The target is a DUF302 domain-containing protein.

Target sequence: MATAILFCGTIATVNVPVAAQSSMTETGLIQVSSEFSVEETSDRLAALFAERRLNVFARIDHAQNAASVGKDLRPTTLFIFGNPAVGTPLMQCNQSVAIDLPQKMLVWQDADDQVWLTYNDPQYLNARHDLTGCEMVIDRIGQVLGDIAQQATQD

Starting nanobody (VHH), numbered sequentially along the chain: QVQLQESGGGLVQAGSSLRLACAATGSRTRDFRRGWYRQAPGKQRGMVAIISAGGRTKYADSVKGRFTISRDNAKNTVYLQMNSLKPEDTATYYCHAMPRVQITTTGTKADYWGQGTQVTVSS

Predicted structure:
């Protein structure tokens, strides 16, 4: 199922070399392993958002919320972020994409103590909302998110 | 697909050194996190050493100062230099590789394991 990144060197593989149908359904999440803790990855990510003038609308600590109802959850932090200059072009292409905006990045620790930064692949948004004709905008967003993810997860 | 092959295990006396190697084939692993894990009979598999794509290392407390992980991207190979071996280091050693960036529909991860190489340290 894994296939070469759609374009140059940014995104690890998409899956099976089969008809157009498989390319439409094989996107979803991009996950980038972090060399740092959830807390440090989150702090690095917040600093990158500020540097790039992206507004952080919410920083949600799901593990703390789970603890408030007596349940245990490994560290899990969600950022909701963006600005109108980024989101508006997508919504002009197909307004329904707004249900998936602002963009989100999730920083979490899995059962093997690996820390991940995870976000929606922009190609998934294209497939879900039929953003045909906005491929250059989608590609540009993917490059920006990928750069942020790389900088937040390693030196 | 990536295949991992360990080599360098064996029987040695306490205080000796061994160097394990893990060669990867099928794809380049320059952008992978690589590592060594070990499992003694009746125990859970545990991390020994990890090296990131960028070269950062992490070690289990029990091996710090004695073991060194390194990578040679040109040979697609990682090494574990094991010095001052102790009987408690006796285990099957497994190498591990994991792509740093992954695309998934389920939130699961993809990783690869070698078949293991035995290290036995006699007292």
């Amino acid at each position: 199922m894994a296939t070469a990144i759609l374009f140059c060197g940014t995104i690890a593989t998409v899956n099976v070399p089969v008809a157009a149908q498989s390319s439409m359904t094989e996107t979803g999440l991009i996950q980038v392993s972090s060399e740092f803790s959830v807390e440090e990855t989150s702090d690095r990510l917040a600093a990158l958002f500020a540097e790039r003038r992206l507004n952080v609308f919410a920083r949600i600590d799901h593990a703390q919320n789970a603890a408030s109802v007596g349940k245990d959850l490994r560290p899990t932090t969600l950022f909701i972020f963006g600005n109108p200059a980024v989101g508006t072009p997508l919504m002009q292409c197909n307004q329904s994409v707004a249900i998936d905006l602002p963009q989100k990045m999730l920083v979490w620790q899995d059962a093997d103590d690996q820390v991940w930064l995870t976000y929606n692949d922009p190609q998934y948004l294209n497939a879900r909302h039929d953003l045909t004709g906005c491929e250059m905008v989608i590609d540009r967003i993917g490059q920006v998110l990928g750069d942020i993810a790389q900088q937040a997860t390693q030196d | 697909q990536v295949q991992l092959q360990e080599s360098g295990g064996g029987l040695v006396q306490a205080g000796s050194s061994l160097r394990l190697a893990c060669a990867a084939t099928g794809s380049r692993t320059r952008d992978f996190r690589r590592g060594w894990y070990r499992q003694a009979p009746g125990k859970q598999r545990g991390m020994v050493a990890i090296i990131s794509a960028g070269g950062r290392t992490k070690y289990a407390d029990s091996v710090k100062g004695r073991f060194t992980i390194s990578r040679d991207n040109a040979k697609n190979t990682v090494y574990l230099q094991m010095n001052s071996l102790k009987p408690e280091d006796t285990a099957t050693y497994y190498c591990h590789a994991m792509p740093r960036v992954q695309i998934t529909t389920t939130g699961t991860k993809a990783d690869y394991w070698g078949q293991g190489t035995q290290v036995t340290v006699s007292s």

Every structure and binding outcome here is computed by a prediction model rather than measured.

## Trial 1

Problem: What do M98T, R100H and K109R do in the binder's CDR3 loop?

Solution: The variant is predicted to bind far worse. Originally, Met98 rests on target Gln114 and Trp116, Arg100 hydrogen-bonds to target Ser33, Thr153 and Gln154, and Lys109 forms salt bridges with target Asp110 and Asp112. The variant cannot be placed reliably, so no single mutation can be blamed.

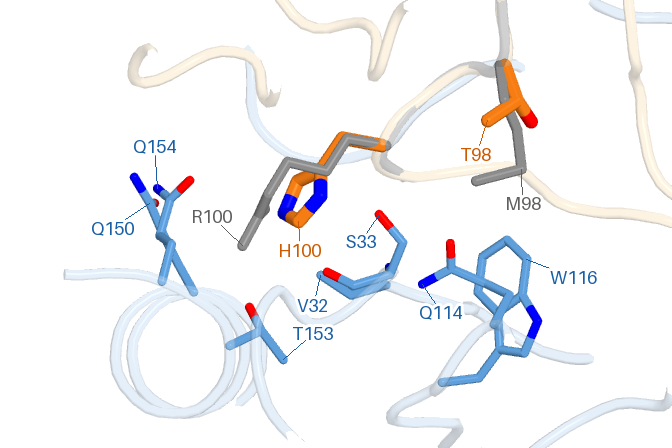
R100H and M98T overlaid on the earlier pose near target Ser33 and Trp116, with old side chains gray, new ones orange and target residues blue. Each close-up shows one of several predicted models, with close polar atoms joined by dashes; some don't hold up in repeat predictions, and the text doesn't count them.

## Trial 2

Problem: How does the starting design respond to R33T in CDR1 with I103V, T104P and T106S in CDR3?

Solution: It is predicted to bind better, and this variant becomes the working design. Binder position 33 switches its hydrogen bond from target Gln114 to Ser33. Pro104 exchanges threonine's backbone bond with target Leu29 for one with Thr27 and may stiffen the loop. Binder Tyr37 also gains a bond to target Asp112. The mutations share the credit.

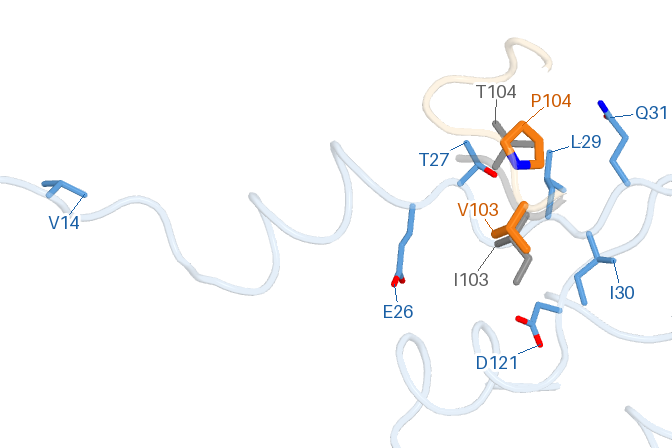
T104P and I103V near target Thr27, Leu29 and Gln31.

## Trial 3

Problem: What follows from I50T and S52A in CDR2 with P99E and V103N in CDR3?

Solution: Predicted binding is much worse, with no dependable pose. Ala52 lacks the hydroxyl with which serine can bond to target Glu35, one possible cause. The other three original residues only graze the target.

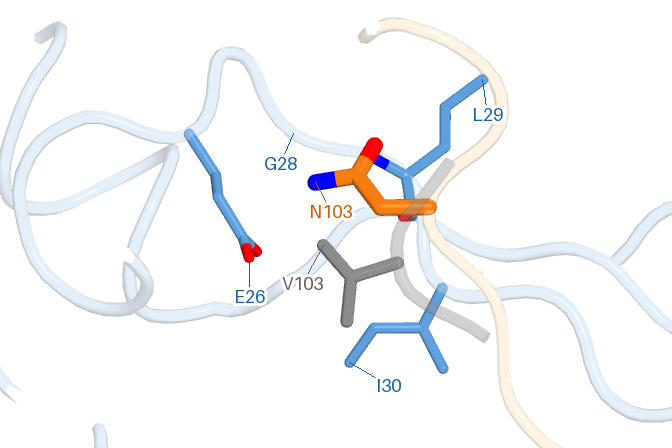
V103N near target Glu26, Leu29 and Ile30.

## Trial 4

Problem: How do I50K, S52T, K58W and P99Q affect the complex?

Solution: They are predicted to destabilize it greatly. Thr52 touches target Glu35 without serine's hydrogen bond, and Trp58 loses lysine's bond to the backbone of target Asp113. Binder Thr33 and Tyr37 lose bonds too, suggesting a wider disturbance of polar contacts.

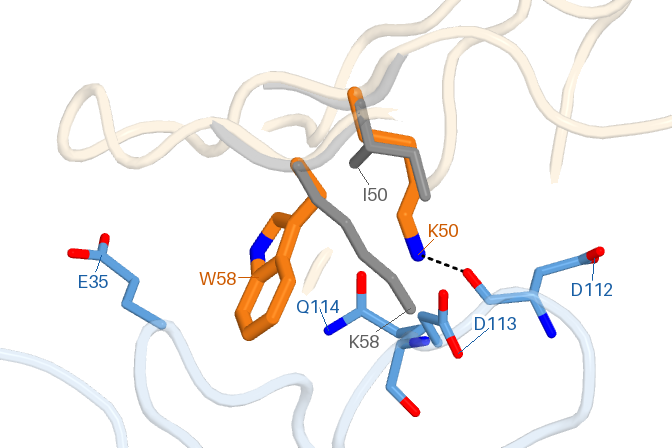
I50K and K58W near target Glu35 and Asp113, with the old binder overlaid on the new pose.

## Trial 5

Problem: What happens with R56N, P99F and R100K?

Solution: The binder is predicted to bind far worse, and its placement is uncertain. Neutral Asn56 cannot reproduce arginine's salt bridges to target Glu35 and Asp155. Lys100 stays positive but may not replace arginine's hydrogen bonds to target Gln150 and Thr153.

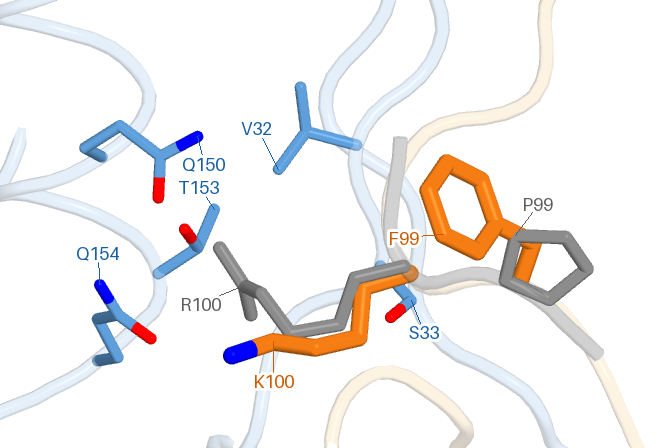
R100K and P99F overlaid on the earlier pose near target Ser33, Gln150 and Thr153.

## Trial 6

Problem: Do T33S, S52E, R100H and S106H change predicted binding?

Solution: Yes, it becomes far worse, and no reliable pose emerges. Ser52 hydrogen-bonds to target Glu35 in the working design, so glutamate here could bring two negative charges together. The other mutations may also contribute.

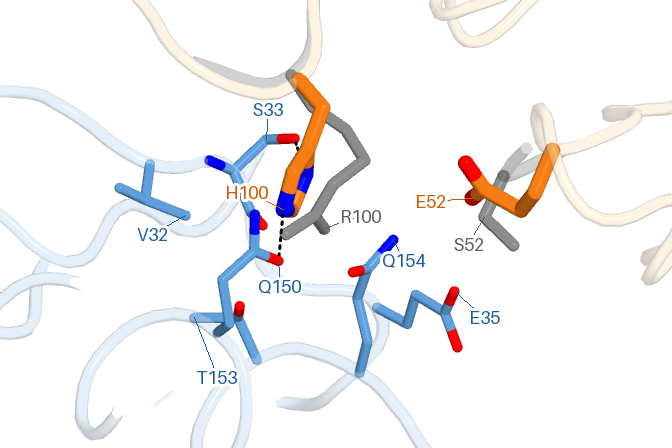
R100H and S52E near target Ser33, Glu35 and Gln154.

## Trial 7

Problem: How does the working design fare with just M98T and R100H?

Solution: The pair is predicted to destabilize the complex severely. Thr98 keeps methionine's contact with target Trp116 but loses Gln114. His100 gives up arginine's bond to target Thr153, yet bonds to Ser33, Gln150 and Gln154. These contacts do not explain so large a decline.

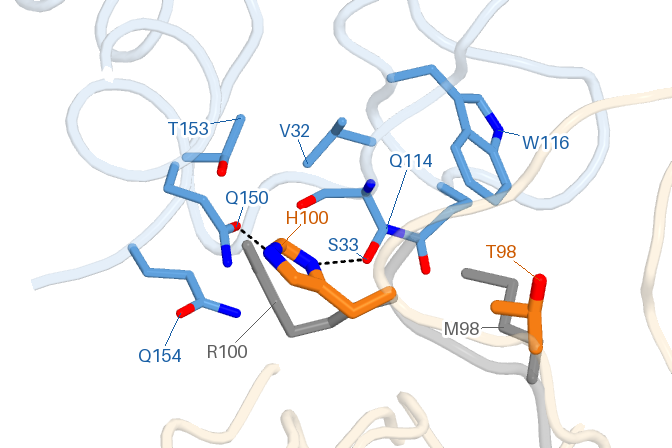
R100H and M98T near target Ser33, Trp116 and Gln154.

## Trial 8

Problem: What is the effect of M98R, P104T and S106N?

Solution: Much worse binding is predicted, with no trustworthy pose. Arg98 puts a charge where methionine lies against target Trp116, and Thr104 removes the rigid proline beside target Gln31. Either might unsettle CDR3.

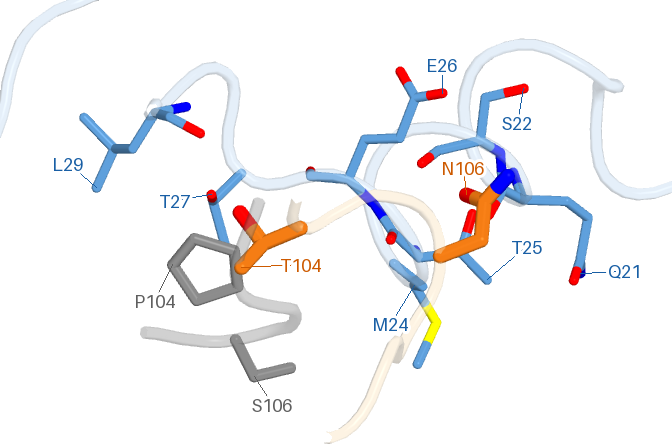
P104T and S106N overlaid on the earlier pose near target Thr25, Thr27 and Leu29.

## Trial 9

Problem: What comes of G54T in CDR2 with V103R and K109R in CDR3?

Solution: Together they are predicted to stabilize the complex, and all three enter the working design. Thr54 hydrogen-bonds to target Glu35, which glycine hardly reaches. Arg103 turns valine's faint contacts into packing against target Ile30 and a salt bridge with Asp121. Arg109 retains lysine's bridges to target Asp110 and Asp112. The new bonds to acidic residues plausibly outweigh lost contacts with target Trp116 and Gln150.

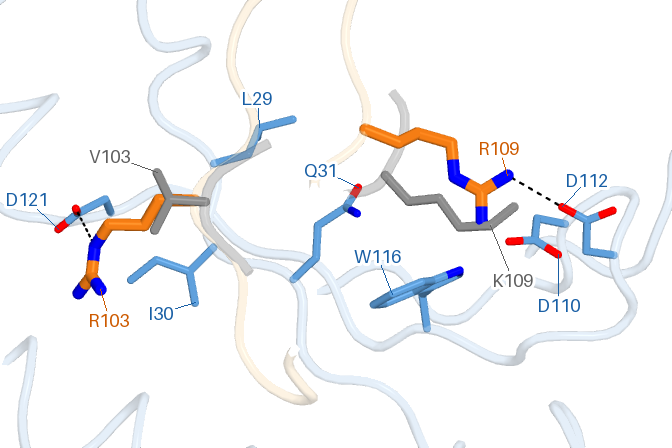
K109R and V103R near target Asp110, Asp112 and Asp121.

## Trial 10

Problem: How do S52N, T54I, R56H and Q102T play out?

Solution: This variant is predicted to bind far worse and has no clear placement. Binder Ser52, Thr54 and Arg56 all hydrogen-bond to target Glu35, so replacing them together probably breaks up that cluster. Thr102 may also be too short to reach target Trp116 as glutamine does.

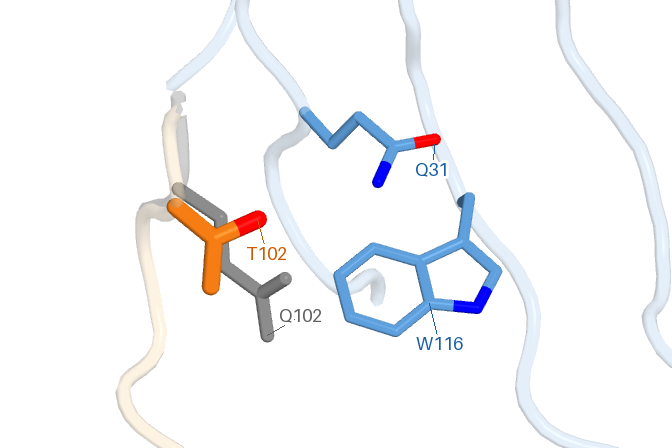
Q102T near target Gln31 and Trp116.

## Trial 11

Problem: What do M98T and T108G do in CDR3?

Solution: The binder is predicted to bind better, and both are carried forward. Thr98 stays against target Trp116 while losing methionine's contact with Gln114. Binder Arg103 gains contact with target Glu26, and binder Gln102 leaves target Trp116. Position 108 makes no lasting contact before or after. Glycine may let the loop settle differently, but the contacts leave the cause open.

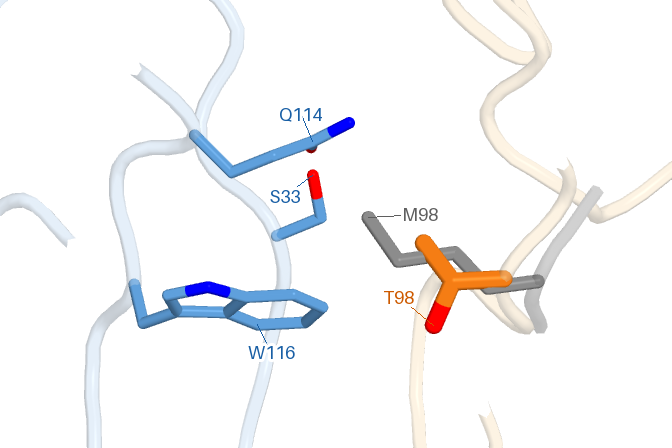
M98T near target Gln114 and Trp116.

## Trial 12

Problem: What happens when R56Y and R100W introduce aromatic rings?

Solution: They are predicted to destabilize the complex sharply, leaving its arrangement uncertain. Tyr56 cannot keep arginine's salt bridge to target Asp155. Bulky Trp100 may fit poorly where arginine lies against target Ser33 and Gln154.

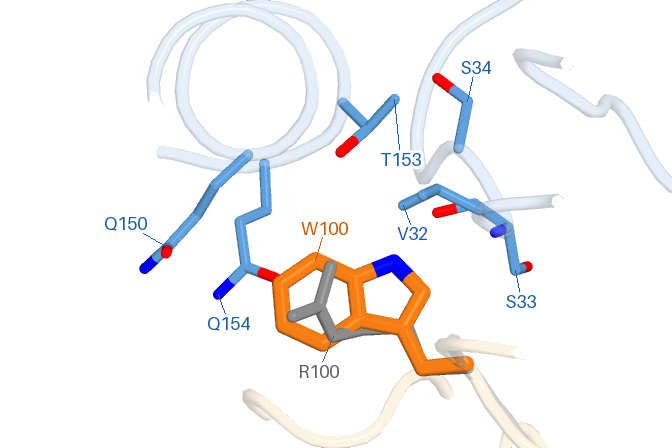
R100W overlaid on the earlier pose near target Ser33 and Gln154.

## Trial 13

Problem: What results from R28G and R34M in CDR1 together with R100H?

Solution: Predicted binding is essentially unchanged, and the working design stays. Neither CDR1 position holds the target before or after. His100 preserves arginine's bonds to target Ser33 and Gln154 and adds one to Gln150. Histidine thus seems tolerable in this setting, despite appearing in earlier losing combinations.

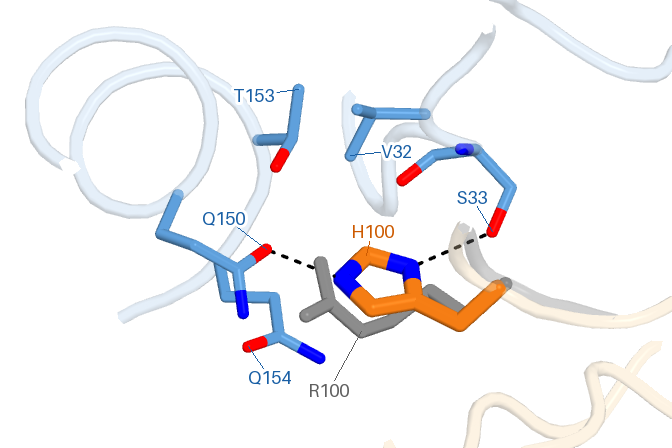
R100H near target Ser33, Gln150 and Gln154.

## Trial 14

Problem: How does the complex respond to H96S and S106K in CDR3?

Solution: The mutations are predicted to destabilize it greatly. Ser106 bonds to the backbone of target Ser23 and Thr25, whereas Lys106 only brushes that segment, perhaps because it is too long. Ser96 loses histidine's light touch on target Gln114, and binder Thr33, Tyr37 and Ser52 also lose hydrogen bonds.

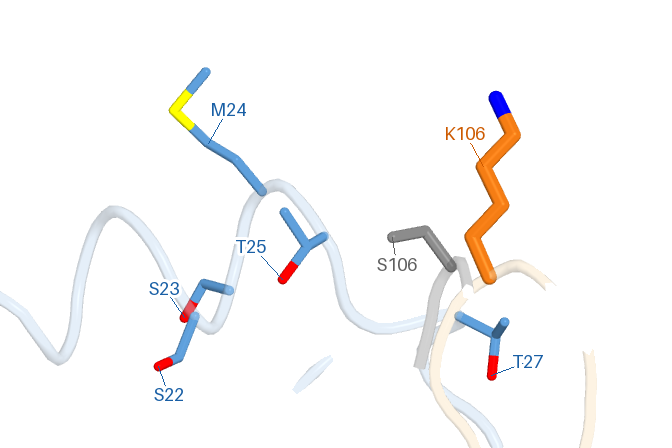
S106K near target Ser23, Thr25 and Thr27.

## Trial 15

Problem: What is the effect of P99A and V101D in CDR3?

Solution: Far worse binding is predicted, without a credible pose. Val101 sits against target Val32, a nonpolar contact that charged aspartate probably suits poorly. Pro99 scarcely meets target Trp116 but may help shape the loop.

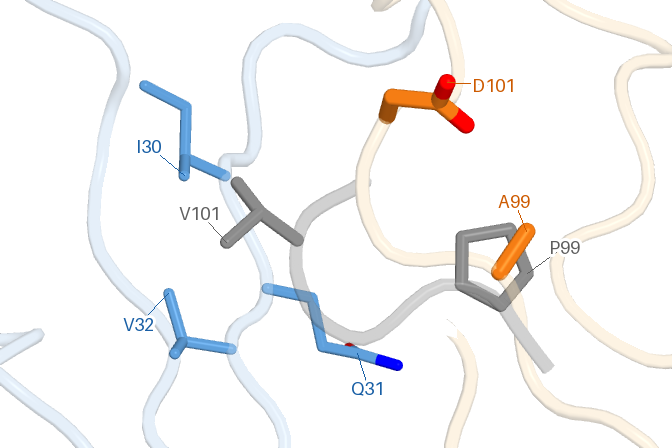
V101D and P99A overlaid on the earlier pose near target Ile30, Gln31 and Val32.

## What the predictions favor

The best design comes from trial 11 and is predicted to bind far better than the start. It carries R33T, G54T, M98T, I103R (by way of valine), T104P, T106S, T108G and K109R.

Final sequence: QVQLQESGGGLVQAGSSLRLACAATGSRTRDFTRGWYRQAPGKQRGMVAIISATGRTKYADSVKGRFTISRDNAKNTVYLQMNSLKPEDTATYYCHATPRVQRPTSGGRADYWGQGTQVTVSS

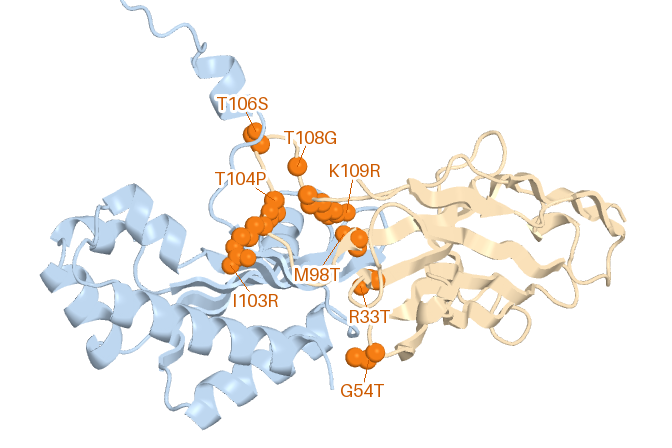
The final complex, with the target pale blue, the binder pale orange and side chains that differ from the start as orange spheres.

The predictions favor a CDR3 that pairs backbone to backbone with the target: binder positions 100, 102, 104 and 106 meet target Ser33, Gln31, Thr27 and Thr25, respectively. The preferred loop has arginine or possibly histidine at 100, nonpolar Val101, Pro104 and small, polar Ser106, with Thr98 against target Trp116.

They also favor positive charges and hydrogen-bond donors facing the target's acidic residues. Binder Arg45, Arg56, Arg103 and Arg109 pair with target Asp112, Asp155, Asp121 and Asp110, respectively. Binder Ser52 and Thr54 bond to target Glu35, while binder Tyr37 and Lys58 hold the backbone of target Asp112 and Asp113.

They disfavor combinations that replace binder Ser52 or Arg56, put an acid at 52 or 101, or enlarge the side chain at 106. Because every trial changes several residues, these single-position preferences remain inferences.